Reading a minibinder's interface with a LuxR-type protein

The starting design is a 74-residue minibinder modelled against an HTH luxR-type domain-containing protein from Micrococcaceae.

Starting design: RLSPSLIRRLLELIFSFNAPYNNIIFNEIERVLRRSEDDDLDDDEIMRRVEEELERAVKRLRKRGVRLEEIIRR

Target: MEPATKLAAELIGLRDPEEYLQAAGELLLKLFPCENVVYNVLDVRAPAADVRVFPAYPFPTHAADILPEIWNDHPLVLSYQHDTGDGIWTPRRLSDLVTDTQLYRSHAYHETLAPLGSNRELAFLVTQPTPFTLTGWAINRVHQDFTDFEVHLAGYIQPVLRLLEASHHEKHPDIRWATAAHVHGLSAREQEILRLVGQGLTAKAISHLLGISPRTVAKHLEHSYTKLGCTNRVDALRRLRGE

Structure prediction before any mutation:
């Protein structure tokens, strides 16, 4: 426990969210023999997911329309949805929730765990800004399960990472975007167009990229502005970014 | 928002508690931080509020039959 305390103290001065996240991932890689650790920001209502893998690894970005299929049989996601109150702060092993046979049949295994080379996972939450948000770390192994000591170690470090997570102002731009879009009732097409506008593309460039007319792009933008309660793209983007 | 020195003091406090109670302790810390957000308090005032809430939280755990040595690290 004391080495984890000293390593965690090195994170205190990191004010930049990206530097913090990298250092926290490296901390977990030092504490746990594992293949990788994954930082997840999930919104089960939107739905939306932002996933960062450490060491850095290109992880597939899932289309929003398949996320519910993944969540519907993901043992850890389901376990958090069934818990109320302070029980959500208990670190969890996959092997405590499902058998290997059940796991290998799941969409969650094929879409998330298998690409990470993971058959064993230990996870814990660090924040839950809304009842529909799951934000936390997952530690992945191929074969050897996590011991009771390692579960206890996760429980020891979890409040540390919870405090450090709480100290940052702008944490999850993509999940914030998805949540705001959902609250205001933006269609998938409207979200896609606004995202491209946010990248600096003109309506003509967006029209070409999506294979639709510039008039259709303008119509989607006008509808999205009405839904967001604004009149121009600067305000629309600001609202979606939580600015 | 939170200063590095305050974060260090809060971490030291959290580390003085055993799992699983350390998460209960953090929940109390988080409530104090949220209630204090608009009050423009210095770090010592925040820590005093935190310590008061933690004393109440420990008393509640003990009333439920949890022994002090189960709550507090040695």
């Amino acid at each position: 426990m004391e080495p984890a305390t000293k390593l965690a103290a090195e994170l205190i001065g990191l004010r930049d969210p990206e530097e913090y996240l990298q250092a926290a991932g490296e901390l977990l890689l030092k504490l746990f023999p594992c293949e990788n650790v994954v930082y997840n920001v999930l919104d089960v209502r939107a739905p939306a997911a932002d996933v960062r893998v450490f060491p850095a690894y290109p992880f597939p970005t899932h289309a929003a329309d398949i996320l519910p299929e993944i969540w519907n049989d993901h043992p850890l996601v389901l376990s958090y949805q069934h818990d109320t109150g302070d029980g959500i702060w208990t670190p969890r092993r996959l092997s405590d929730l499902v058998t290997d046979t059940q796991l290998y049949r799941s969409h969650a295994y094929h879409e998330t765990l298998a690409p990470l080379g993971s058959n064993r996972e230990l996870a814990f939450l660090v924040t839950q800004p809304t009842p529909f948000t799951l934000t936390g770390w997952a530690i992945n192994r191929v074969h050897q399960d996590f011991t009771d000591f390692e579960v206890h170690l996760a429980g020891y470090i979890q409040p540390v990472l919870r405090l450090l997570e709480a100290s940052h102002h702008e944490k999850h731009p993509d999940i914030r975007w998805a949540t705001a879009a959902h609250v205001h009732g933006l269609s998938a097409r409207e979200q896609e167009i606004l995202r491209l506008v946010g990248q600096g593309l003109t309506a003509k460039a967006i029209s070409h990229l999506l294979g639709i007319s510039p008039r259709t792009v303008a119509k989607h933008l006008e509808h999205s502005y009405t839904k967001l309660g604004c009149t121009n793209r600067v305000d629309a983007l600001r609202r979606l970014r939580g600015e | 928002r939170l200063s590095p020195s305050l974060i260090r003091r809060l971490l030291e406090l959290i580390f003085s508690f055993n799992a699983p109670y350390n998460n209960i302790i953090f929940n109390e810390i988080e409530r104090v931080l949220r209630r204090s957000e608009d009050d423009d308090l210095d770090d010592d005032e925040i820590m005093r509020r935190v310590e008061e809430e933690l004393e109440r939280a420990v008393k509640r755990l003990r009333k439920r039959g949890v022994r002090l040595e189960e709550i507090i690290r040695r």

The binder rests mainly on two helices. The first lays I7, L10, L11, I14 and F15 across a largely nonpolar patch that includes target I12, P159, V160 and L163. The second adds F26 and a polar row of N22, N23, N27 and E30, facing the region around target W89, G155 and R162. All structures and binding outcomes here are computed predictions, with no laboratory measurement behind them.

Each trial mutates the working design, meaning the best binder so far, and is compared with it. Residues belong to the binder unless introduced as the target's.

Trial 1. Would passing over N23Q mean missing a better binder?

Result: No, predicted binding falls sharply. N23 hydrogen-bonds to target Q158, R162 and the backbone of target W89. Glutamine offers the same amide one carbon farther out, which may spoil that fit, though the variant has no reliable placement to inspect.

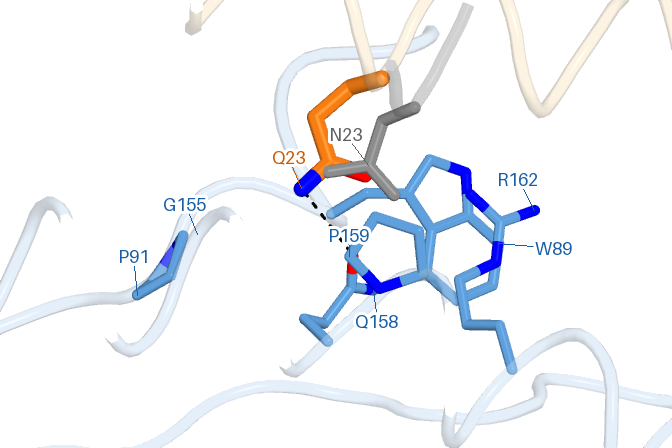
N23Q near target W89, Q158, P159 and R162, with the old side chain gray, the new one orange and target residues blue. These views use one predicted model apiece and draw its polar contacts as dashes; the text goes by what most predictions agree on, which may be fewer bonds.

Trial 2. Were the binder to carry P4A/N23Q, how would it fare?

Result: Likely far worse than the working design, again without a dependable bound position. P4 only grazes target I12. Since N23Q causes a similar loss alone, this says little about alanine at position 4.

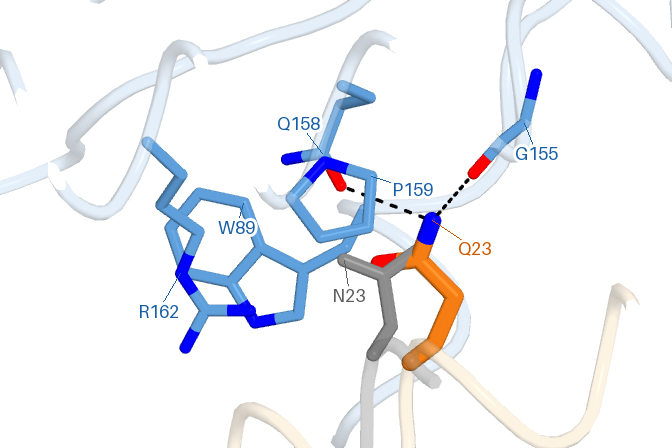
N23Q beside target W89, G155, Q158, P159 and R162.

Trial 3. Does the L11A/N22F variant bind more tightly than the working design?

Result: No, it is predicted to bind far less tightly and cannot be placed with confidence. L11 normally lies against target I12, V160 and L163, while N22 hydrogen-bonds to the backbone of target G155. Alanine would shrink the nonpolar contact and phenylalanine cannot make that bond, so either could be responsible.

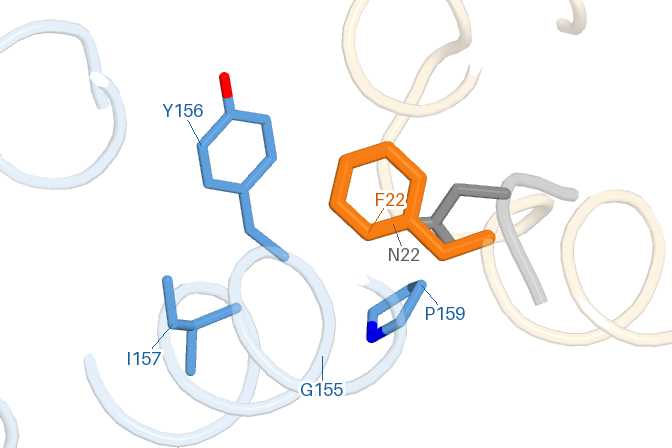
N22F, overlaid on the earlier design's pose, near target G155, Y156 and P159.

Trial 4. How would you rate I72L: helps, hurts or neutral?

Result: Neutral, by prediction. Neither side chain keeps a steady contact with the target from this loop position, which probably explains why the swap matters so little. The working design keeps I72.

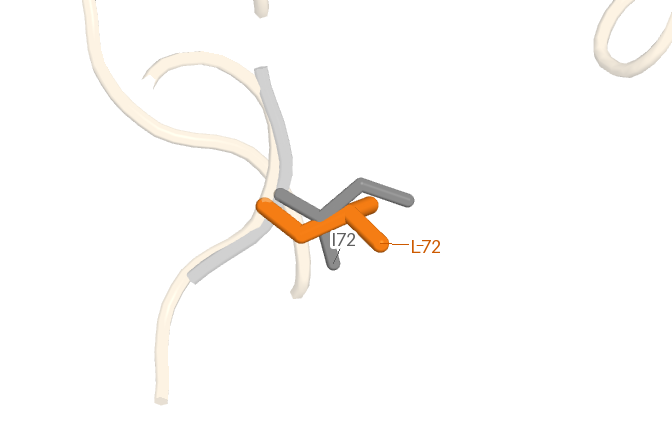
I72L, with no target residue close enough to draw.

Trial 5. Would the A19P variant bind less well than the working design?

Result: No, it is expected to bind far better. In the loop between the helices, A19 only brushes target H152 and G155, whereas proline settles against both and against target Y156. N18 gains a hydrogen bond to that tyrosine as F15 loses contact with it. Proline's ring may both fill the space and stiffen the loop. A19P is carried forward.

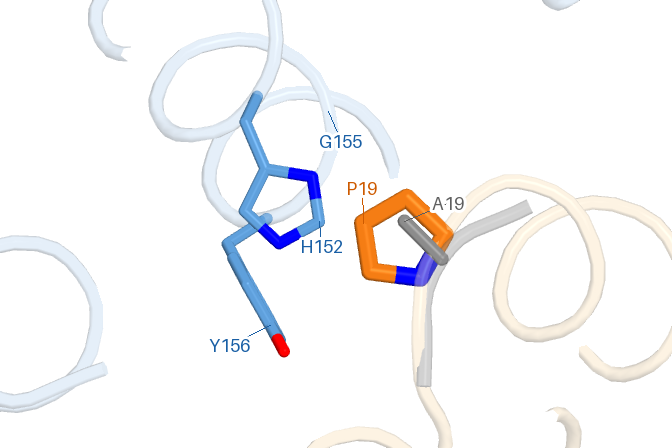
A19P beside target H152, G155 and Y156.

Trial 6. Would leaving out L10K mean missing a better binder?

Result: No, modelled binding drops steeply, and no reliable pose emerges. L10 rests on target L163. Lysine probably pays a cost for bringing a charge to this oily surface.

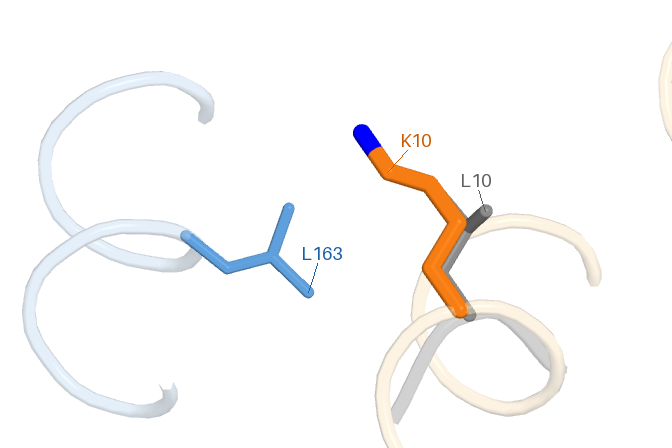
L10K beside target L163.

Trial 7. How would a binder carrying P4E/N18S/E30L fare against the working design?

Result: Likely better. E4 leans on target I12, which proline scarcely reached. S18 gives up the hydrogen bond to target Y156, and L30 trades a salt bridge with target R162 for light contact with target R162 and A166. Those polar links appear dispensable here, but no single mutation can take the credit. All three are carried forward.

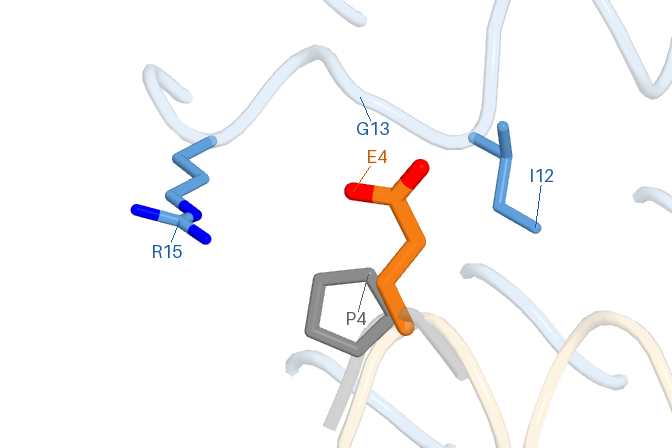
P4E near target I12, G13 and R15.

Trial 8. Does S18P/N22Q/L30E make the binder hold more tightly?

Result: No, far less tightly in the prediction. Q22 loses the hydrogen bond to the backbone of target G155, and P18 makes no lasting contact. E30 recovers the salt bridge with target R162, a reminder that gaining a charge pair does not guarantee a better design.

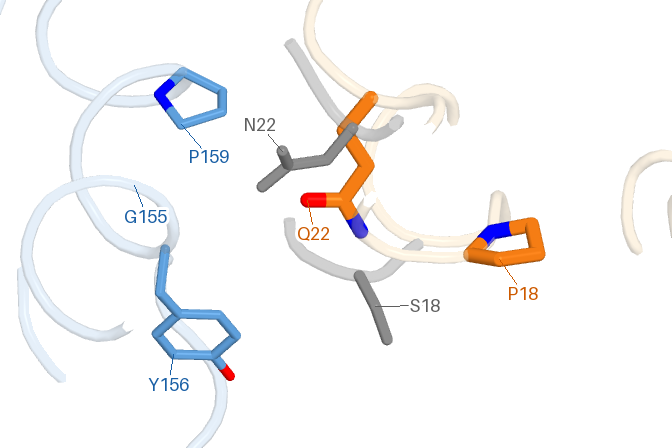
N22Q and S18P near target G155, Y156 and P159.

Trial 9. Does F26A/N27T help, hurt or make no difference?

Result: It helps predicted binding. F26 lies across target P159, R162 and L163, while alanine touches only the first. T27 preserves a hydrogen bond to target R162. Meanwhile I14 gains contact with target L163, N22 regains target P159, and N23 recovers its bond to the backbone of target W89. Less bulk may let these neighbours seat better, although the mutations are not tested separately. Both are carried forward.

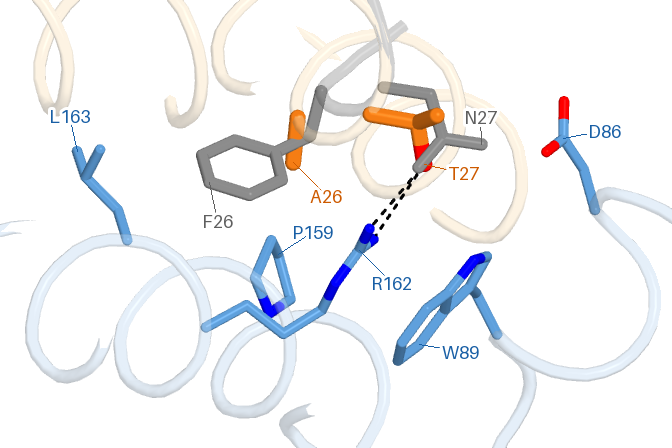
F26A and N27T near target D86, W89, P159, R162 and L163.

Trial 10. Would the F17M/P20L variant bind less well than the working design?

Result: Yes, it is predicted to bind less well. Both positions touch the target lightly at most, before and after. However, I14 loses target P159 and L163, and P19 loses target G155 while reaching target M1. These peripheral residues may help position the ones that make contact.

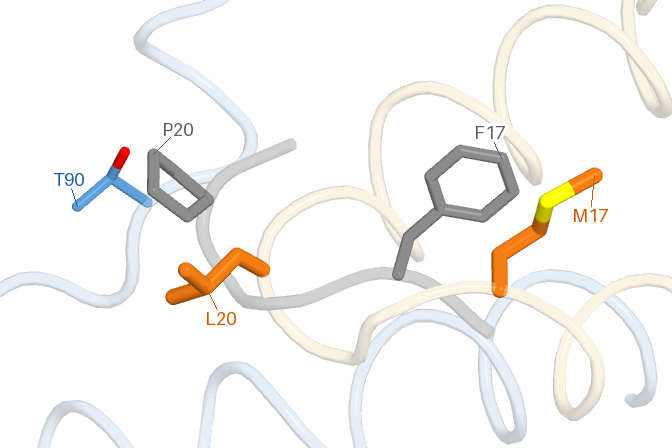
F17M and P20L with target T90.

Trial 11. Would skipping P19A/T27N/L30E mean missing a better binder?

Result: No, computed binding declines with these three starting residues restored. A19, N27 and E30 make polar links with target Y156, W89 and R162. Lost are proline's contacts with target H152 and G155, and the packing that L30 now makes against target R162 and L163. Trial 5 suggests that removing the proline contributes.

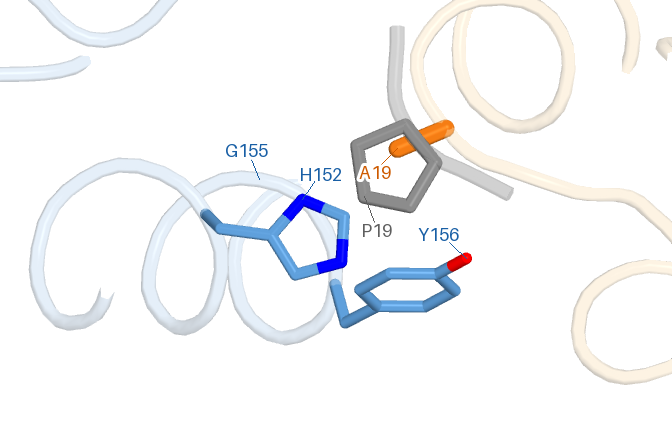
P19A beside target H152, G155 and Y156.

Trial 12. Were the binder to carry L2I/I7F/L30P, how would it compare?

Result: Likely far worse. Position 2 loses its backbone hydrogen bond to target R15. F7 reaches target L163 and L164, but L11, I14 and position 30 all lose target L163. The larger ring may displace its neighbours, and proline may distort the second helix.

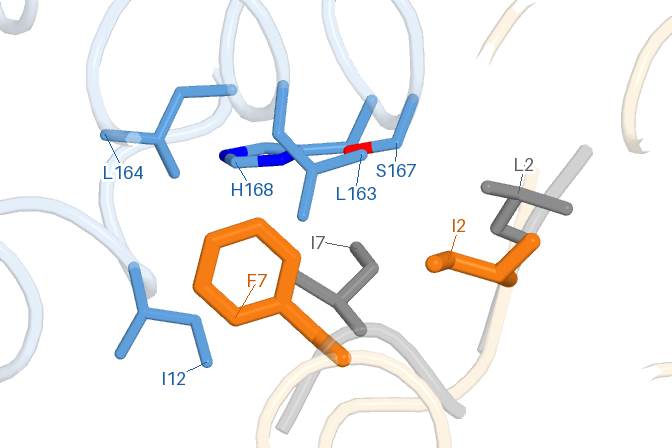
I7F and L2I near target I12, L163, L164 and S167.

Trial 13. Does the S3Q/I14Y/T27W variant bind more tightly than the working design?

Result: No, its predicted hold is far weaker. Y14 only skims target P159, where isoleucine rested on target P159 and L163. W27 loses the hydrogen bond to target R162, and Q3 has no steady contact. The whole binder shifts, perhaps because the two large rings do not fit the earlier arrangement.

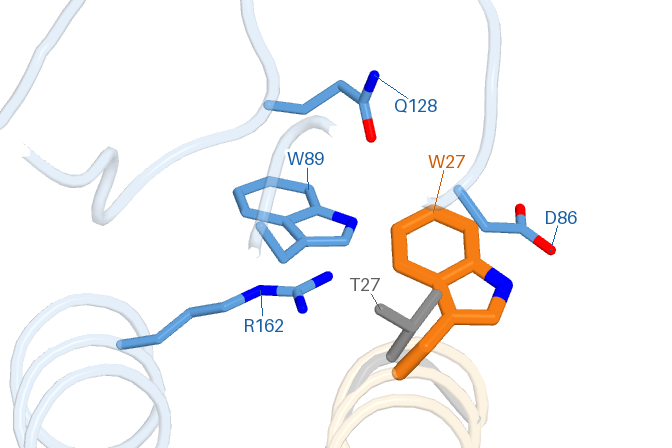
T27W near target D86, W89, Q128 and R162.

Trial 14. How would you rate I7M/F15Y/N22M: helps, hurts or neutral?

Result: It hurts predicted binding greatly. F15 nestles among target M1, A4, T5, A8 and V160. Tyrosine gains a hydrogen bond to the backbone of target Y156 but leaves target M1, A4 and A8. M22 loses the bond to target G155, and M7 exchanges target S167 for target L163 and L164. The new contacts apparently fail to replace the old.

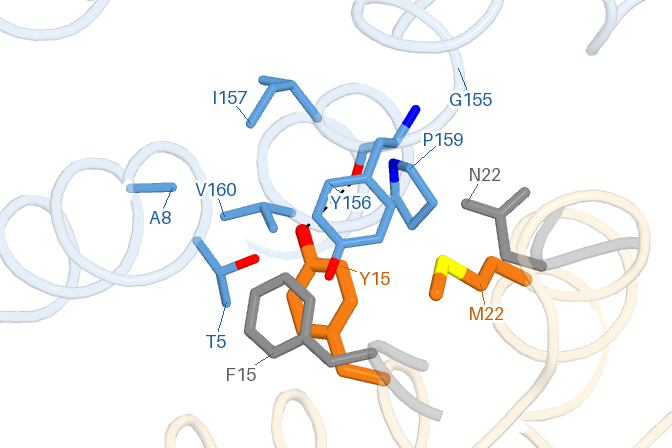
F15Y and N22M near target T5, A8, G155, Y156 and V160.

Trial 15. Would the L10F/I14E variant bind less well than the working design?

Result: Yes, weaker binding is expected. F10 barely reaches target L163, on which leucine sat. E14 keeps contact with target P159 and L163, but presents a charge to nonpolar side chains. Poorer shape, poorer chemistry or both could explain the loss.

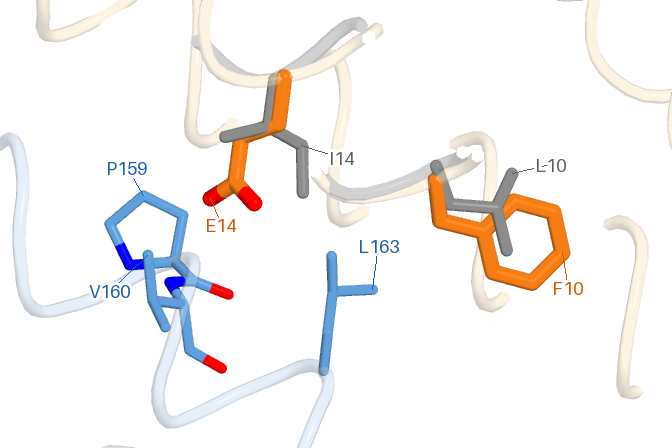
I14E and L10F near target P159, V160 and L163.

Trial 16. Would setting aside E4S/P19E/A26E mean missing a better binder?

Result: No, predicted binding is far poorer. E26 gains a salt bridge with target R162, but S4 loosens from target I12, and E19 only grazes target H152, G155 and Y156. Giving up the proline's fit is again a plausible contributor.

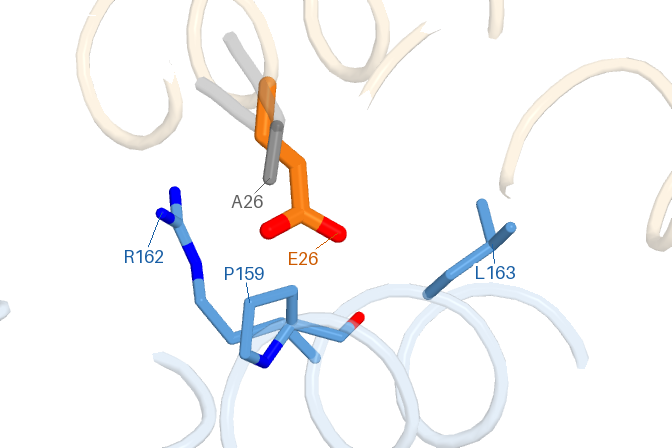
A26E beside target P159, R162 and L163.

Trial 17. How would the binder fare with N22Y?

Result: Likely on par with the working design. Tyrosine gives up the hydrogen bond to target G155 but spreads over target A4, Y156 and P159, while contacts elsewhere rearrange. Added packing may offset the missing bond, so its loss alone need not explain the earlier trials that changed this position. The working design keeps N22.

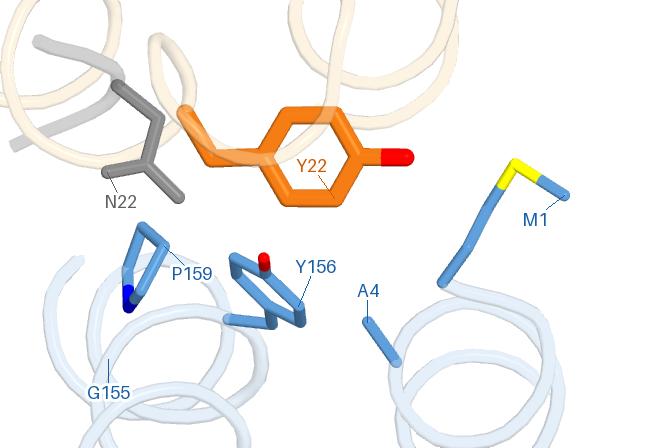
N22Y near target M1, A4, G155, Y156 and P159.

The best design overall comes from trial 9. It carries P4E/N18S/A19P/F26A/N27T/E30L, has a confidently modelled interface, and is predicted to bind far better than the starting design.

Final design: RLSESLIRRLLELIFSFSPPYNNIIATEILRVLRRSEDDDLDDDEIMRRVEEELERAVKRLRKRGVRLEEIIRR

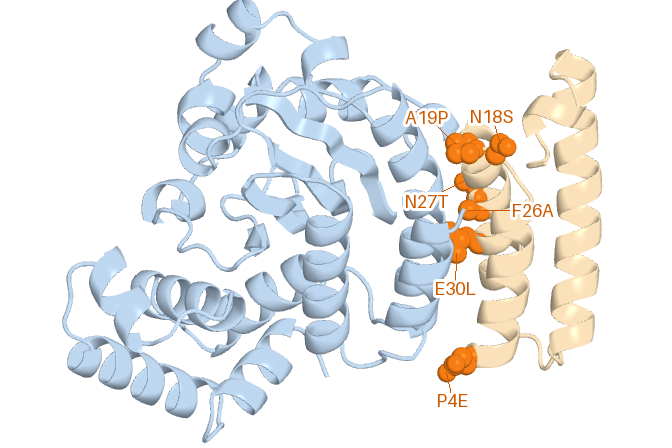
The final complex, with the target pale blue, the binder pale orange and side chains that differ from the start as orange spheres.

Against this target, the predictions favor a nonpolar first helix: I7 on target I12, then L10, L11 and I14 around target L163, and F15 against target A4, T5, A8 and V160. They also favor proline at position 19, against target H152, G155 and Y156, the only gain traced to a single mutation.

On the second helix, they favor asparagine at position 23 for its hydrogen bonds to target W89, Q158 and R162. Position 22 accepts either a hydrogen-bonding asparagine or a broadly packing tyrosine. Small A26, hydrogen-bonding T27 and nonpolar L30 suit the surface around target P159 and R162, though, like E4 and S18, they are supported only in combination.

The predictions argue most directly against glutamine at position 23 and lysine at position 10. Less certainly, since other mutations came along, they discourage replacing P19, shrinking L11, putting proline at position 30, adding charge at position 14, or placing aromatic rings at positions 7, 10, 14 and 27. A salt bridge to target R162 does not appear worth sacrificing close packing for.